Minibinder design against a Fis family transcriptional regulator

The target is a Fis family transcriptional regulator, possibly a single domain of it.

Target sequence: MRKSDKKVENLIIGVLTEVCEDTLKDYDGFLWVTHTVKFTSFPQSLKIICVFETDQYRANFFKGEGHQHVSTVIQKAFNKVGVSLKSASKQISYDIKY

Starting minibinder: NEEEVEEEEAELRRRGEVNHFIFSKRMYKLMYKAAKKRGNKRALKIIKFMLSGGVMKNPEKGRREIMRLVREYLEEKRRREEEQ

Computed backbone of the complex, before any changes:
Amino acid sequence: MRKSDKKVENLIIGVLTEVCEDTLKDYDGFLWVTHTVKFTSFPQSLKIICVFETDQYRANFFKGEGHQHVSTVIQKAFNKVGVSLKSASKQISYDIKY
Amino acid sequence: NEEEVEEEEAELRRRGEVNHFIFSKRMYKLMYKAAKKRGNKRALKIIKFMLSGGVMKNPEKGRREIMRLVREYLEEKRRREEEQ
Repeated sequence: MRKSDKKVENLIIGVLTEVCEDTLKDYDGFLWVTHTVKFTSFPQSLKIICVFETDQYRANFFKGEGHQHVSTVIQKAFNKVGVSLKSASKQISYDIKY
Repeated sequence: NEEEVEEEEAELRRRGEVNHFIFSKRMYKLMYKAAKKRGNKRALKIIKFMLSGGVMKNPEKGRREIMRLVREYLEEKRRREEEQ
């Protein structure tokens, strides 16, 4: 891994750790947040996945409009460090434990 | 060759196979309690490392260990819910 890639990885982890502690942890059934990224096409390739324990917890999360709130929080958190998620609806997803 | 190792790591990250699992502090504490109750010393070591802000040197091995901890926690949670 290049030093520049390590800096990007640490930046992503730092942002998602903040979002997790400030917002995600308070949603029932939330387990963890993770990401995938291709460093050669960051930030467009960045995918953020919020994982819930069961489909019912995820369904309740959507019913309570949690996805709108979390998407906004994630976008704002990345903006603070100079990263724009231009296709947030494609870059942020809500899944269940596999 | 150190350069070849660095390129291989970069390739794995480009494919998106290297993930970092981020849990809340509360979740880490719950997993720690479950691991301690079972006497799982390896799990305790991993949780302490993650809580100190550590980044796993072997992401694949670390991911498998974390997924095992999550499974153990969820099994414990279901067991407690069934006792009610």

All structures and outcomes here are computed predictions, and none has been tested at the bench.

1. The variant carrying Val18→Ser, Asn19→Ser, Ile22→Thr and Val55→Ile ranks better and becomes the incumbent. The pose shifts. On the binder's strand, Val18 only grazed target His35, whereas Ser18 hydrogen-bonds to target Glu9, pairs backbones with Val37 and rests against Phe39. Binder Thr22 keeps the backbone pairing with target Val33 and contact with Leu16 and Thr17, but reaches less of the hydrophobic patch than isoleucine did. Ser19 and loop residue Ile55 touch the target lightly. Binder His20 and Gly16 gain backbone bonds to target His35 and Phe39, so longer strand pairing is a plausible source of the gain.

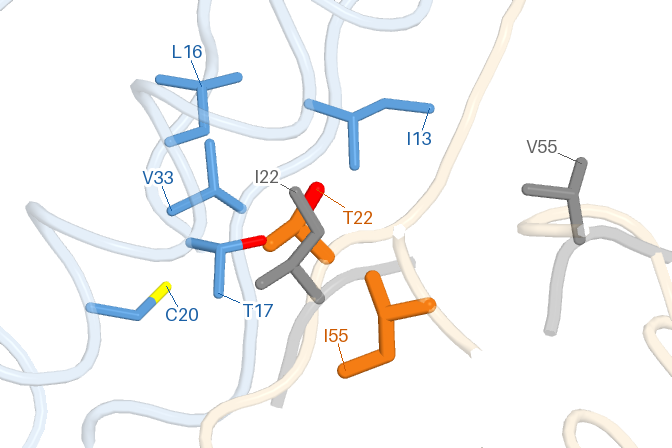
Ile22→Thr and Val55→Ile near target Ile13, Leu16, Thr17, Cys20 and Val33, with old side chains gray, new ones orange and target residues blue. Throughout, dashed lines are the polar contacts of just the one model drawn; the text follows the consensus of the predictions, so the two can differ.

2. With Phe21→Tyr, Phe23→Met, Ser24→Met and Glu60→Ile, the variant ranks far worse. The complex cannot be modelled with confidence. In the incumbent, both phenylalanines lie against target Trp32, Ser24 skims target Cys20, Glu21 and Lys25, and Glu60 is off the interface. Disturbing the Trp32 contacts or crowding position 24 could each be responsible.

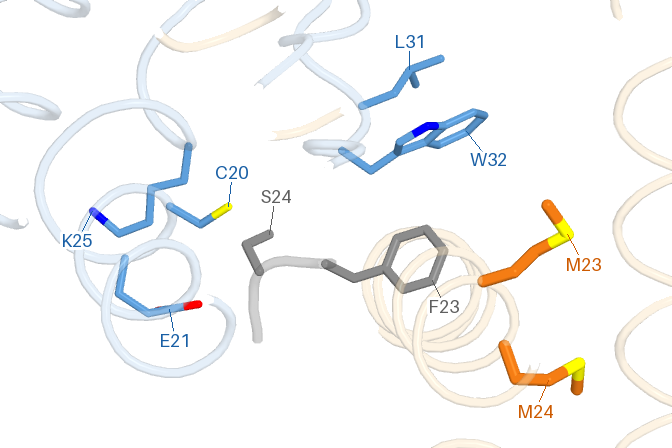
Phe23→Met and Ser24→Met, laid onto the incumbent's pose, with target Cys20, Glu21, Lys25, Leu31 and Trp32.

3. Phe21→Met, Ile47→Val and Asn58→Asp leave the ranking about level, and the incumbent stays. Binder Met21 meets target Trp32 as phenylalanine did, suggesting that a flexible hydrophobic chain can replace the ring. Positions 47 and 58 make no lasting contact with the target before or after.

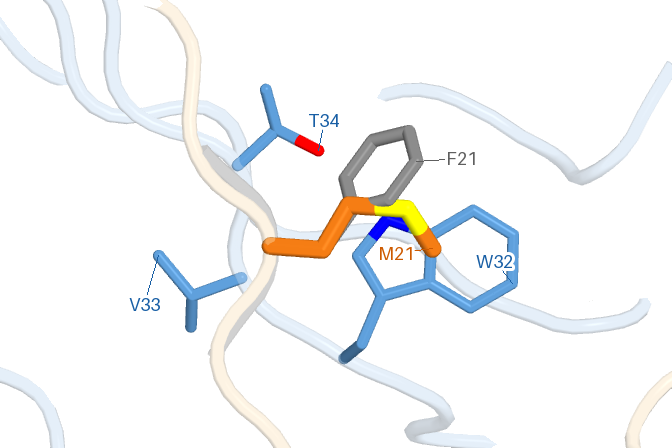
Phe21→Met beside target Trp32, Val33 and Thr34.

4. The combination of Phe23→Val, Ser24→Tyr, Lys25→Gln and Val70→Glu ranks far worse. No reliable placement emerges. In the incumbent, binder Phe23 and Val70 both touch target Trp32, and binder Lys25 lies against target Glu21 with a backbone hydrogen bond. Shrinking one tryptophan partner and charging another probably weakens that cluster, though the mutations at 24 and 25 may matter as much.

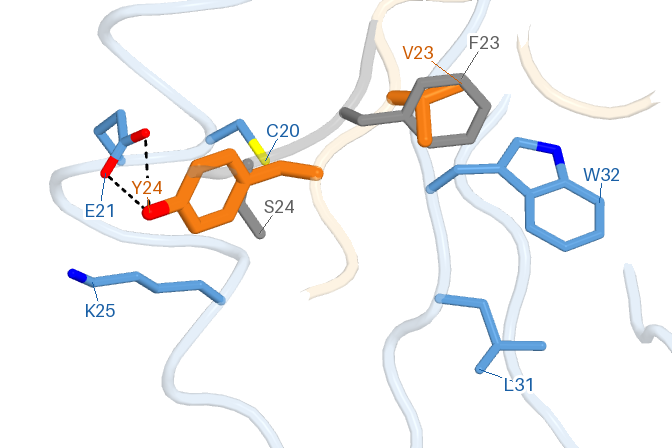
Phe23→Val and Ser24→Tyr with target Cys20, Glu21, Lys25, Leu31 and Trp32.

5. Arg13→Lys, Phe23→Ser, Arg26→Ser and Glu60→Phe give a variant that ranks worse. Binder Arg26 made a salt bridge with target Asp26 and a hydrogen bond to the backbone of target Lys25; serine merely brushes that lysine. Ser23 still touches target Trp32 and bonds to the Leu31 backbone, but offers little hydrophobic surface. Lys13 loses arginine's contact with target Met1, and position 60 stays clear. The lost salt bridge and ring are the likeliest costs.

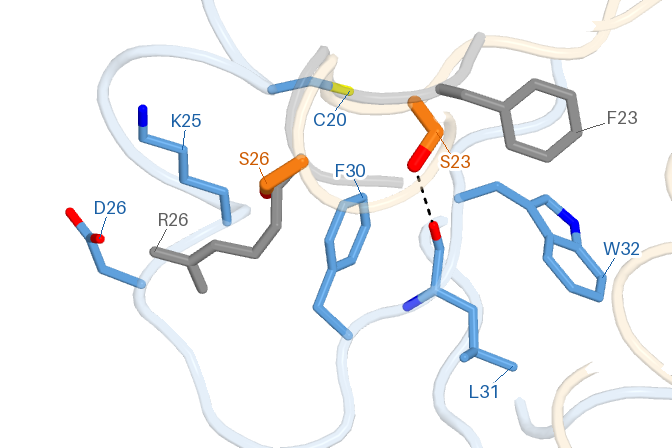
Phe23→Ser and Arg26→Ser with target Lys25, Asp26, Leu31 and Trp32.

6. The variant with Gly16→Ala, Phe21→Val and Met56→Phe ranks worse. Binder Gly16 paired backbones with target Phe39, while alanine only grazes Thr36 and Val37; the loop may favor a conformation that comes more easily to glycine. Val21 still reaches target Trp32 with a smaller side chain, and Phe56 loses methionine's contact with target Gly14.

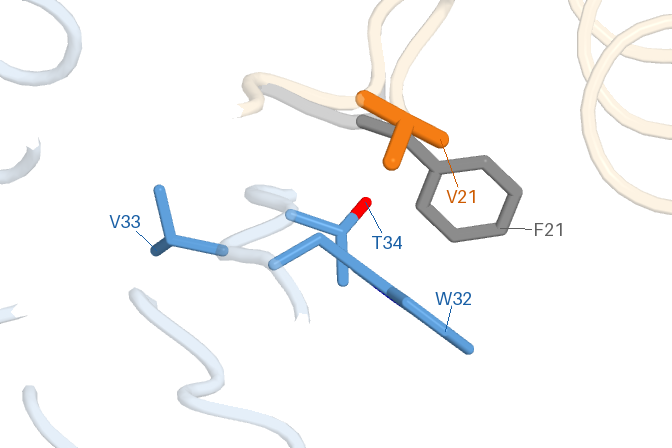
Phe21→Val beside target Trp32, Val33 and Thr34.

7. Gly16→Ala and Phe21→Val, this time with Lys25→Leu, rank far worse. The prediction settles on no trustworthy pose. The first two mutations still allowed one in variant 6, which casts suspicion on replacing binder Lys25, whose positive charge suits its acidic neighbor, target Glu21. The comparison is imperfect, since the variants also differ at position 56.

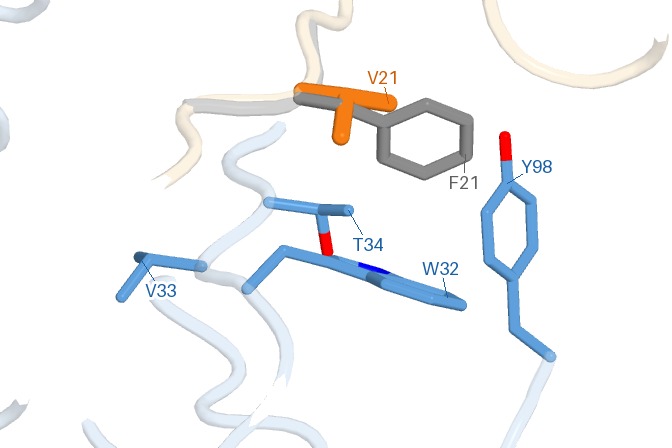
Phe21→Val with target Trp32, Val33, Thr34 and Tyr98.

8. Introducing Glu17→Gln, His20→Asp and Pro59→Ile makes the design rank far worse. Its position on the target becomes uncertain. In the incumbent, binder His20 pairs backbones with target His35 and shares target Ile13 with Pro59, while Glu17 touches target Lys38. Aspartate is a poor strand former and would put negative charge near Ile13 and Glu9, making it a reasonable but unproven culprit.

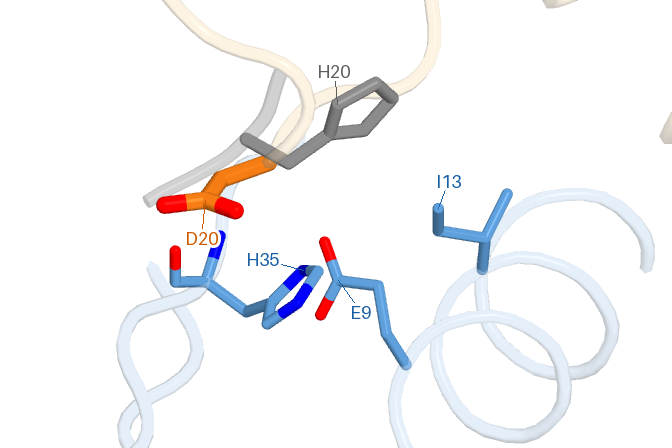
His20→Asp with target Glu9, Ile13 and His35.

9. Phe21→Gln, Ile55→Met and Leu74→Gln together rank worse. Leu74, on the binder's last helix, spanned target Leu31, Trp32, Glu53 and Lys97; glutamine touches only Lys97 and Tyr98. Gln21 stays on target Trp32 and adds Thr34, and Met55 gives up a faint contact with target Thr17. Turning hydrophobic neighbors of the tryptophan into polar amides probably accounts for the decline.

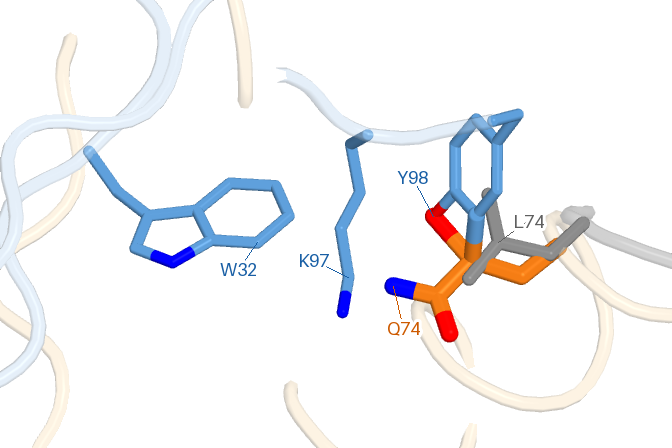
Leu74→Gln, with the old binder laid onto the new pose, near target Trp32, Lys97 and Tyr98.

10. A variant combining Leu12→Ile, Glu17→Leu, Phe21→Met and Glu82→Ala ranks better and takes over as the incumbent. Binder Leu17 lies against target Lys38 as glutamate did, perhaps using the lysine's aliphatic stem. Met21 keeps target Trp32, and positions 12 and 82 remain off the interface. Binder Ser19 gains a hydrogen bond to the backbone of target His35 and Glu4 reaches target Tyr98, while Gly16 loses its pairing with target Phe39. Met21 brought no evident gain in variant 3, so the benefit may lie with the other mutations.

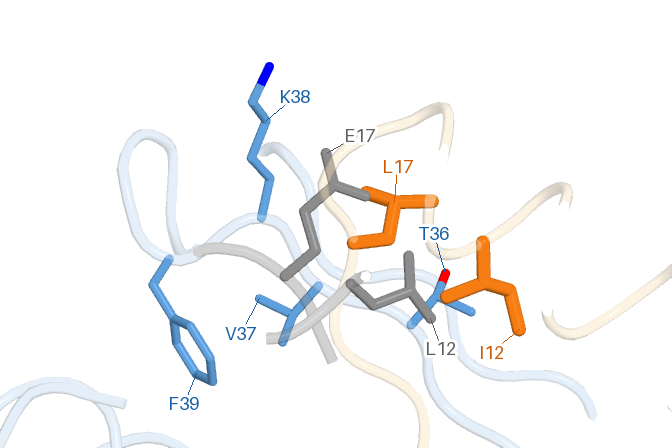
Glu17→Leu and Leu12→Ile with target Thr36, Val37, Lys38 and Phe39.

11. Glu6→Asp, Ala10→Glu and Gly62→Val yield a variant that ranks worse. None of these helical positions holds a contact with the target in either design, although binder Glu4 loses target Tyr98. The contacts explain little; aspartate and valine are modest helix formers and might unsettle the binder itself.

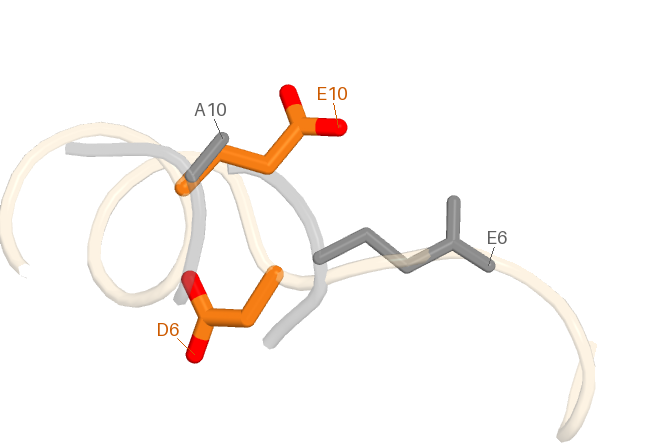
Glu6→Asp and Ala10→Glu, with no target residue close enough to draw.

12. With Ser19→Asp, Met21→Phe and Thr22→Ile, the design ranks far worse. Binder Asp19 loses serine's bond to the backbone of target His35 and sits close to the like-charged target Glu9. The pose shifts, and binder Ser18 and Leu17 let go of target Val37 and Lys38, respectively. Phe21 adds target Thr34 and Ile22 adds side-chain contact with Cys20 and Val33, without rescuing the variant. Both were present in the starting design, so repulsion at Asp19 is the leading suspect.

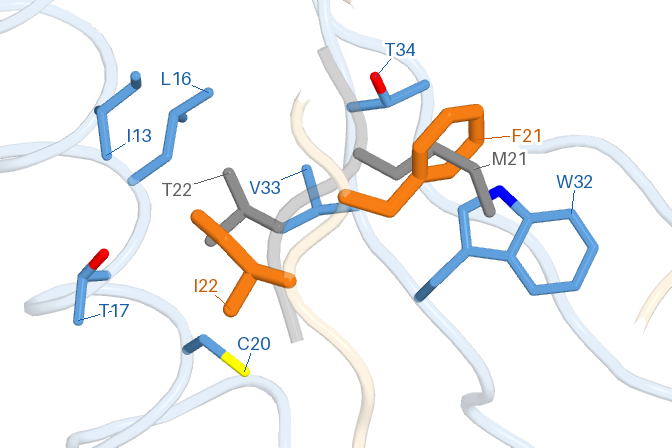
Thr22→Ile and Met21→Phe with target Leu16, Thr17, Cys20, Trp32, Val33 and Thr34.

13. The set Glu4→Asn, Leu17→Tyr, Ser19→Thr and Met21→Tyr ranks worse. Binder Tyr17 extends from target Lys38 to Val37, and Tyr21 from target Trp32 to Thr34. However, Thr19 trades the hydrogen bond to target His35 for contact with Thr36, and Asn4 no longer reaches target Tyr98. Extra bulk along the strand apparently fails to repay those losses.

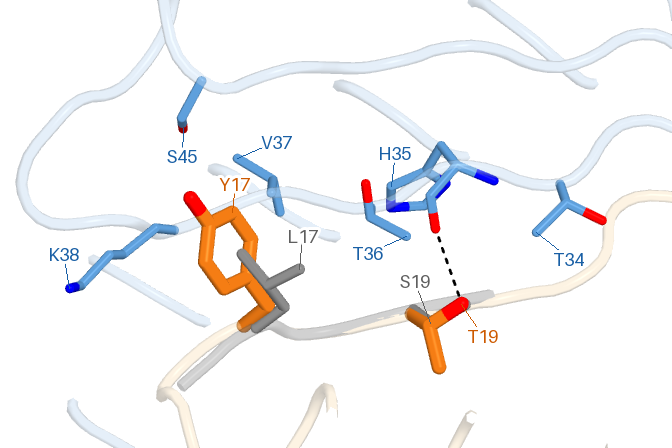
Leu17→Tyr and Ser19→Thr along target Thr34, His35, Thr36, Val37 and Lys38.

14. Glu8→Asp, Ser24→Asp and Lys57→Ala produce a variant that ranks far worse. Binder Ser24 nestled against target Cys20, whereas aspartate touches target Lys25 instead. Positions 8 and 57 stay away from the target. Binder Lys77 also loses its salt bridge to target Glu53, and Glu4 its contact with target Tyr98. The pocket at 24, close to target Glu21, may accommodate a carboxylate poorly.

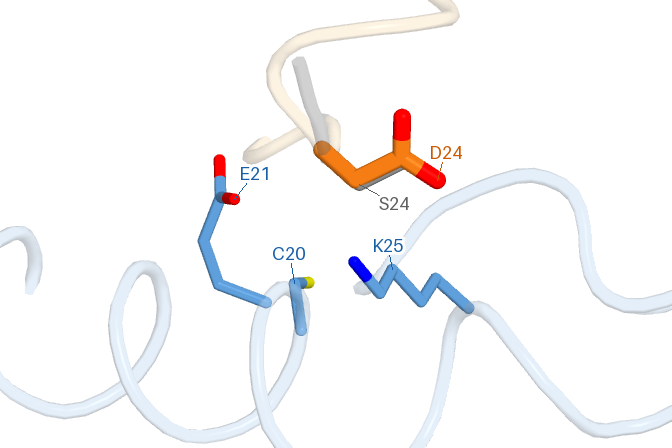
Ser24→Asp with target Cys20, Glu21 and Lys25.

15. The variant bearing Phe23→Leu, Ser24→Tyr and Lys25→Gly ranks far worse. It has no dependable docked structure. These consecutive binder residues met target Trp32, Cys20 and Glu21, respectively. As in variants 2 and 4, a large side chain at 24 accompanies the loss of the pose, but always alongside a mutation of Phe23, so the effects cannot be separated.

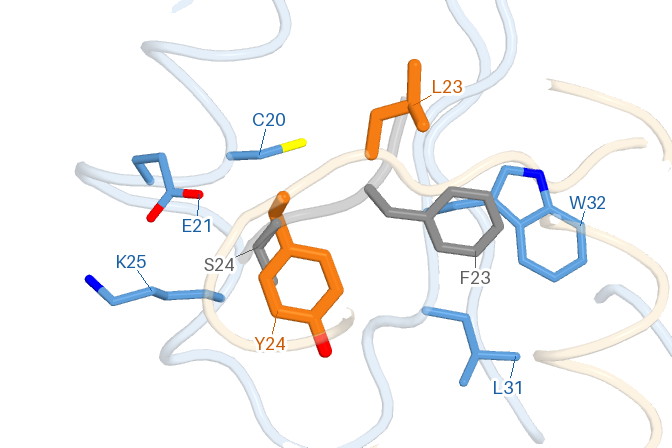
Ser24→Tyr and Phe23→Leu, laid onto the incumbent's pose, with target Cys20, Glu21, Lys25, Leu31 and Trp32.

16. Asn40→Asp, Leu44→Met and Met56→Leu rank better, and this variant is the new incumbent. Positions 40 and 56 lie in binder loops and 44 in the third helix, and none engages the target consistently before or after. The contacts do not explain the gain, which may arise within the binder's own fold.

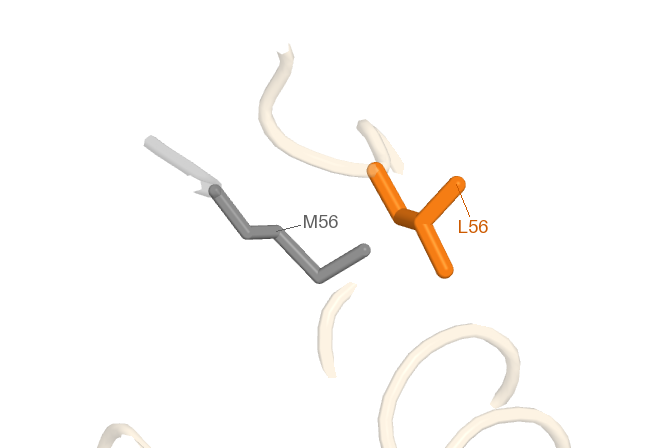
Met56→Leu, with the old binder laid onto the new pose and no target residue close enough to draw.

17. Combining Arg15→Asp, Ser18→Thr, Thr22→Trp and Arg26→Gln gives a design that ranks far worse. No convincing complex is predicted. In the incumbent, binder Thr22 fits against target Leu16 and Thr17 while pairing with Val33, and Ser18 binds target Glu9 and Val37. Arg15 and Arg26 only brush target Lys38 and Lys25. Tryptophan may be too large for the space at 22, prying the strands apart.

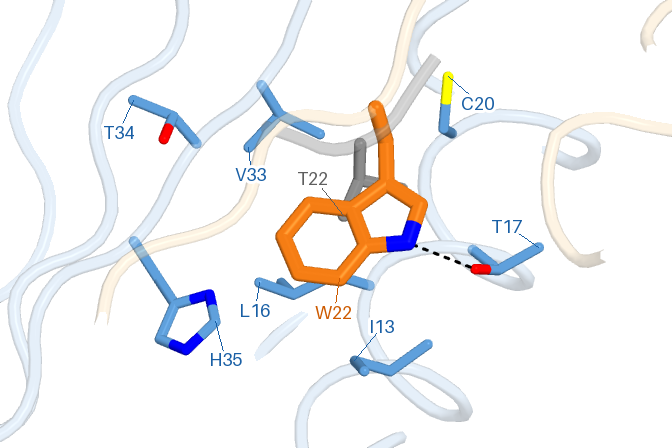
Thr22→Trp among target Ile13, Leu16, Thr17, Cys20 and Val33.

18. With Tyr28→Leu, Ile47→Val and Glu72→Tyr, the variant ranks better and replaces the incumbent. None of these helical positions contacts the target persistently in either design. Elsewhere, binder Arg26 settles against target Lys25 and Lys77 hydrogen-bonds to target Tyr57, while Leu74 loses target Leu31. The effect is presumably indirect, perhaps a small adjustment of the helices. Val47 also appeared in variant 3 without evident benefit.

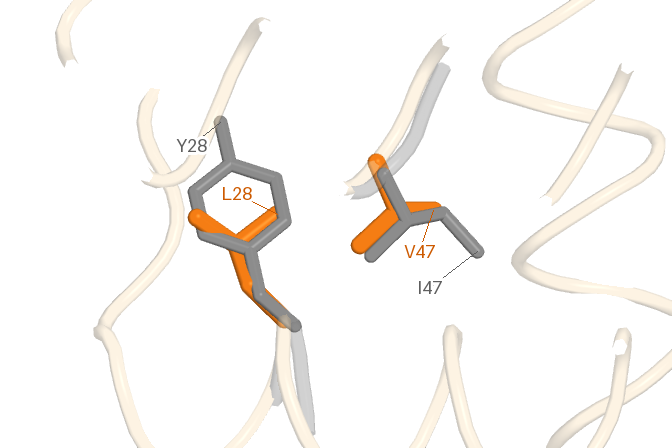
Tyr28→Leu and Ile47→Val, with no target residue close enough to draw.

19. Asn1→Ser, Ala10→Glu and Lys33→Glu rank about the same as the incumbent, which is retained. Binder Ser1 gains a glancing contact with target Tyr98, and helical positions 10 and 33 remain outside the interface. Glu10's apparent harmlessness here suggests that the other mutations drove the decline in variant 11.

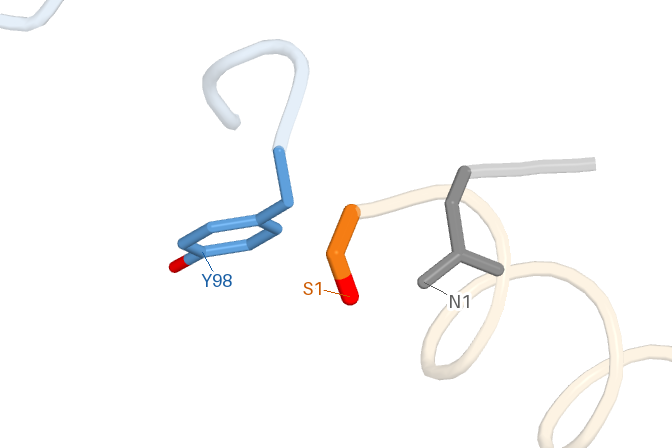
Asn1→Ser, with the old binder laid onto the new pose, near target Tyr98.

The best design overall is variant 18, which carries forward the mutations of variants 1, 10 and 16 along with its own. It ranks far better than the start, and its interface is predicted with confidence.

Final sequence: NEEEVEEEEAEIRRRGLSSHMTFSKRMLKLMYKAAKKRGDKRAMKIVKFMLSGGILKNPEKGRREIMRLVRYYLEEKRRREAEQ

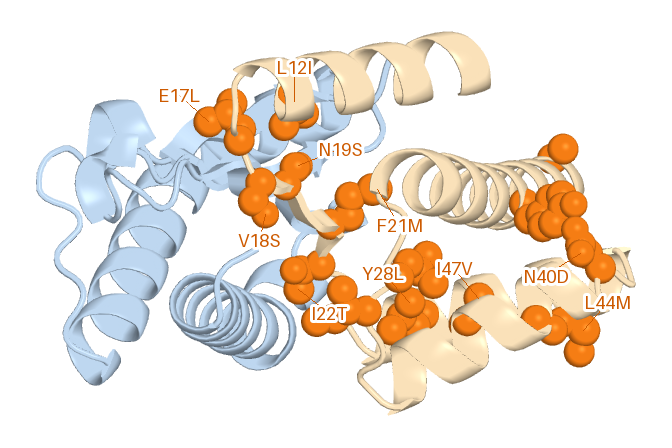
The final complex, with the target pale blue, the binder pale orange and side chains that differ from the start as orange spheres.

The predictions favor a binder strand that pairs with the target's strand, through backbone bonds from binder Ser18, His20 and Thr22 to target Val37, His35 and Val33. Small polar residues suit positions 18 and 19. His20 covers target Ile13 together with Ile55, and compact Thr22 fits against target Leu16 and Thr17.

Target Trp32 appears to want hydrophobic partners: methionine or phenylalanine at binder position 21, plus Phe23, Met67 and Val70, with Met27 and Leu74 nearby. Position 24 does best as a small serine against target Cys20. Around this core, positive binder residues complement the target's acids, with Lys25 beside Glu21, Arg26 bridging to Asp26, and Lys77 and Arg78 bridging to Glu53.

The predictions disfavor aspartate at binder positions 19, 20 and 24, bulky side chains at 22 and 24, polar replacements around target Trp32, and removal of binder Lys25 or Arg26. Positions away from the interface also affect the ranking, for reasons the contacts leave open. Because every variant carries several mutations, these single-position preferences remain inferences.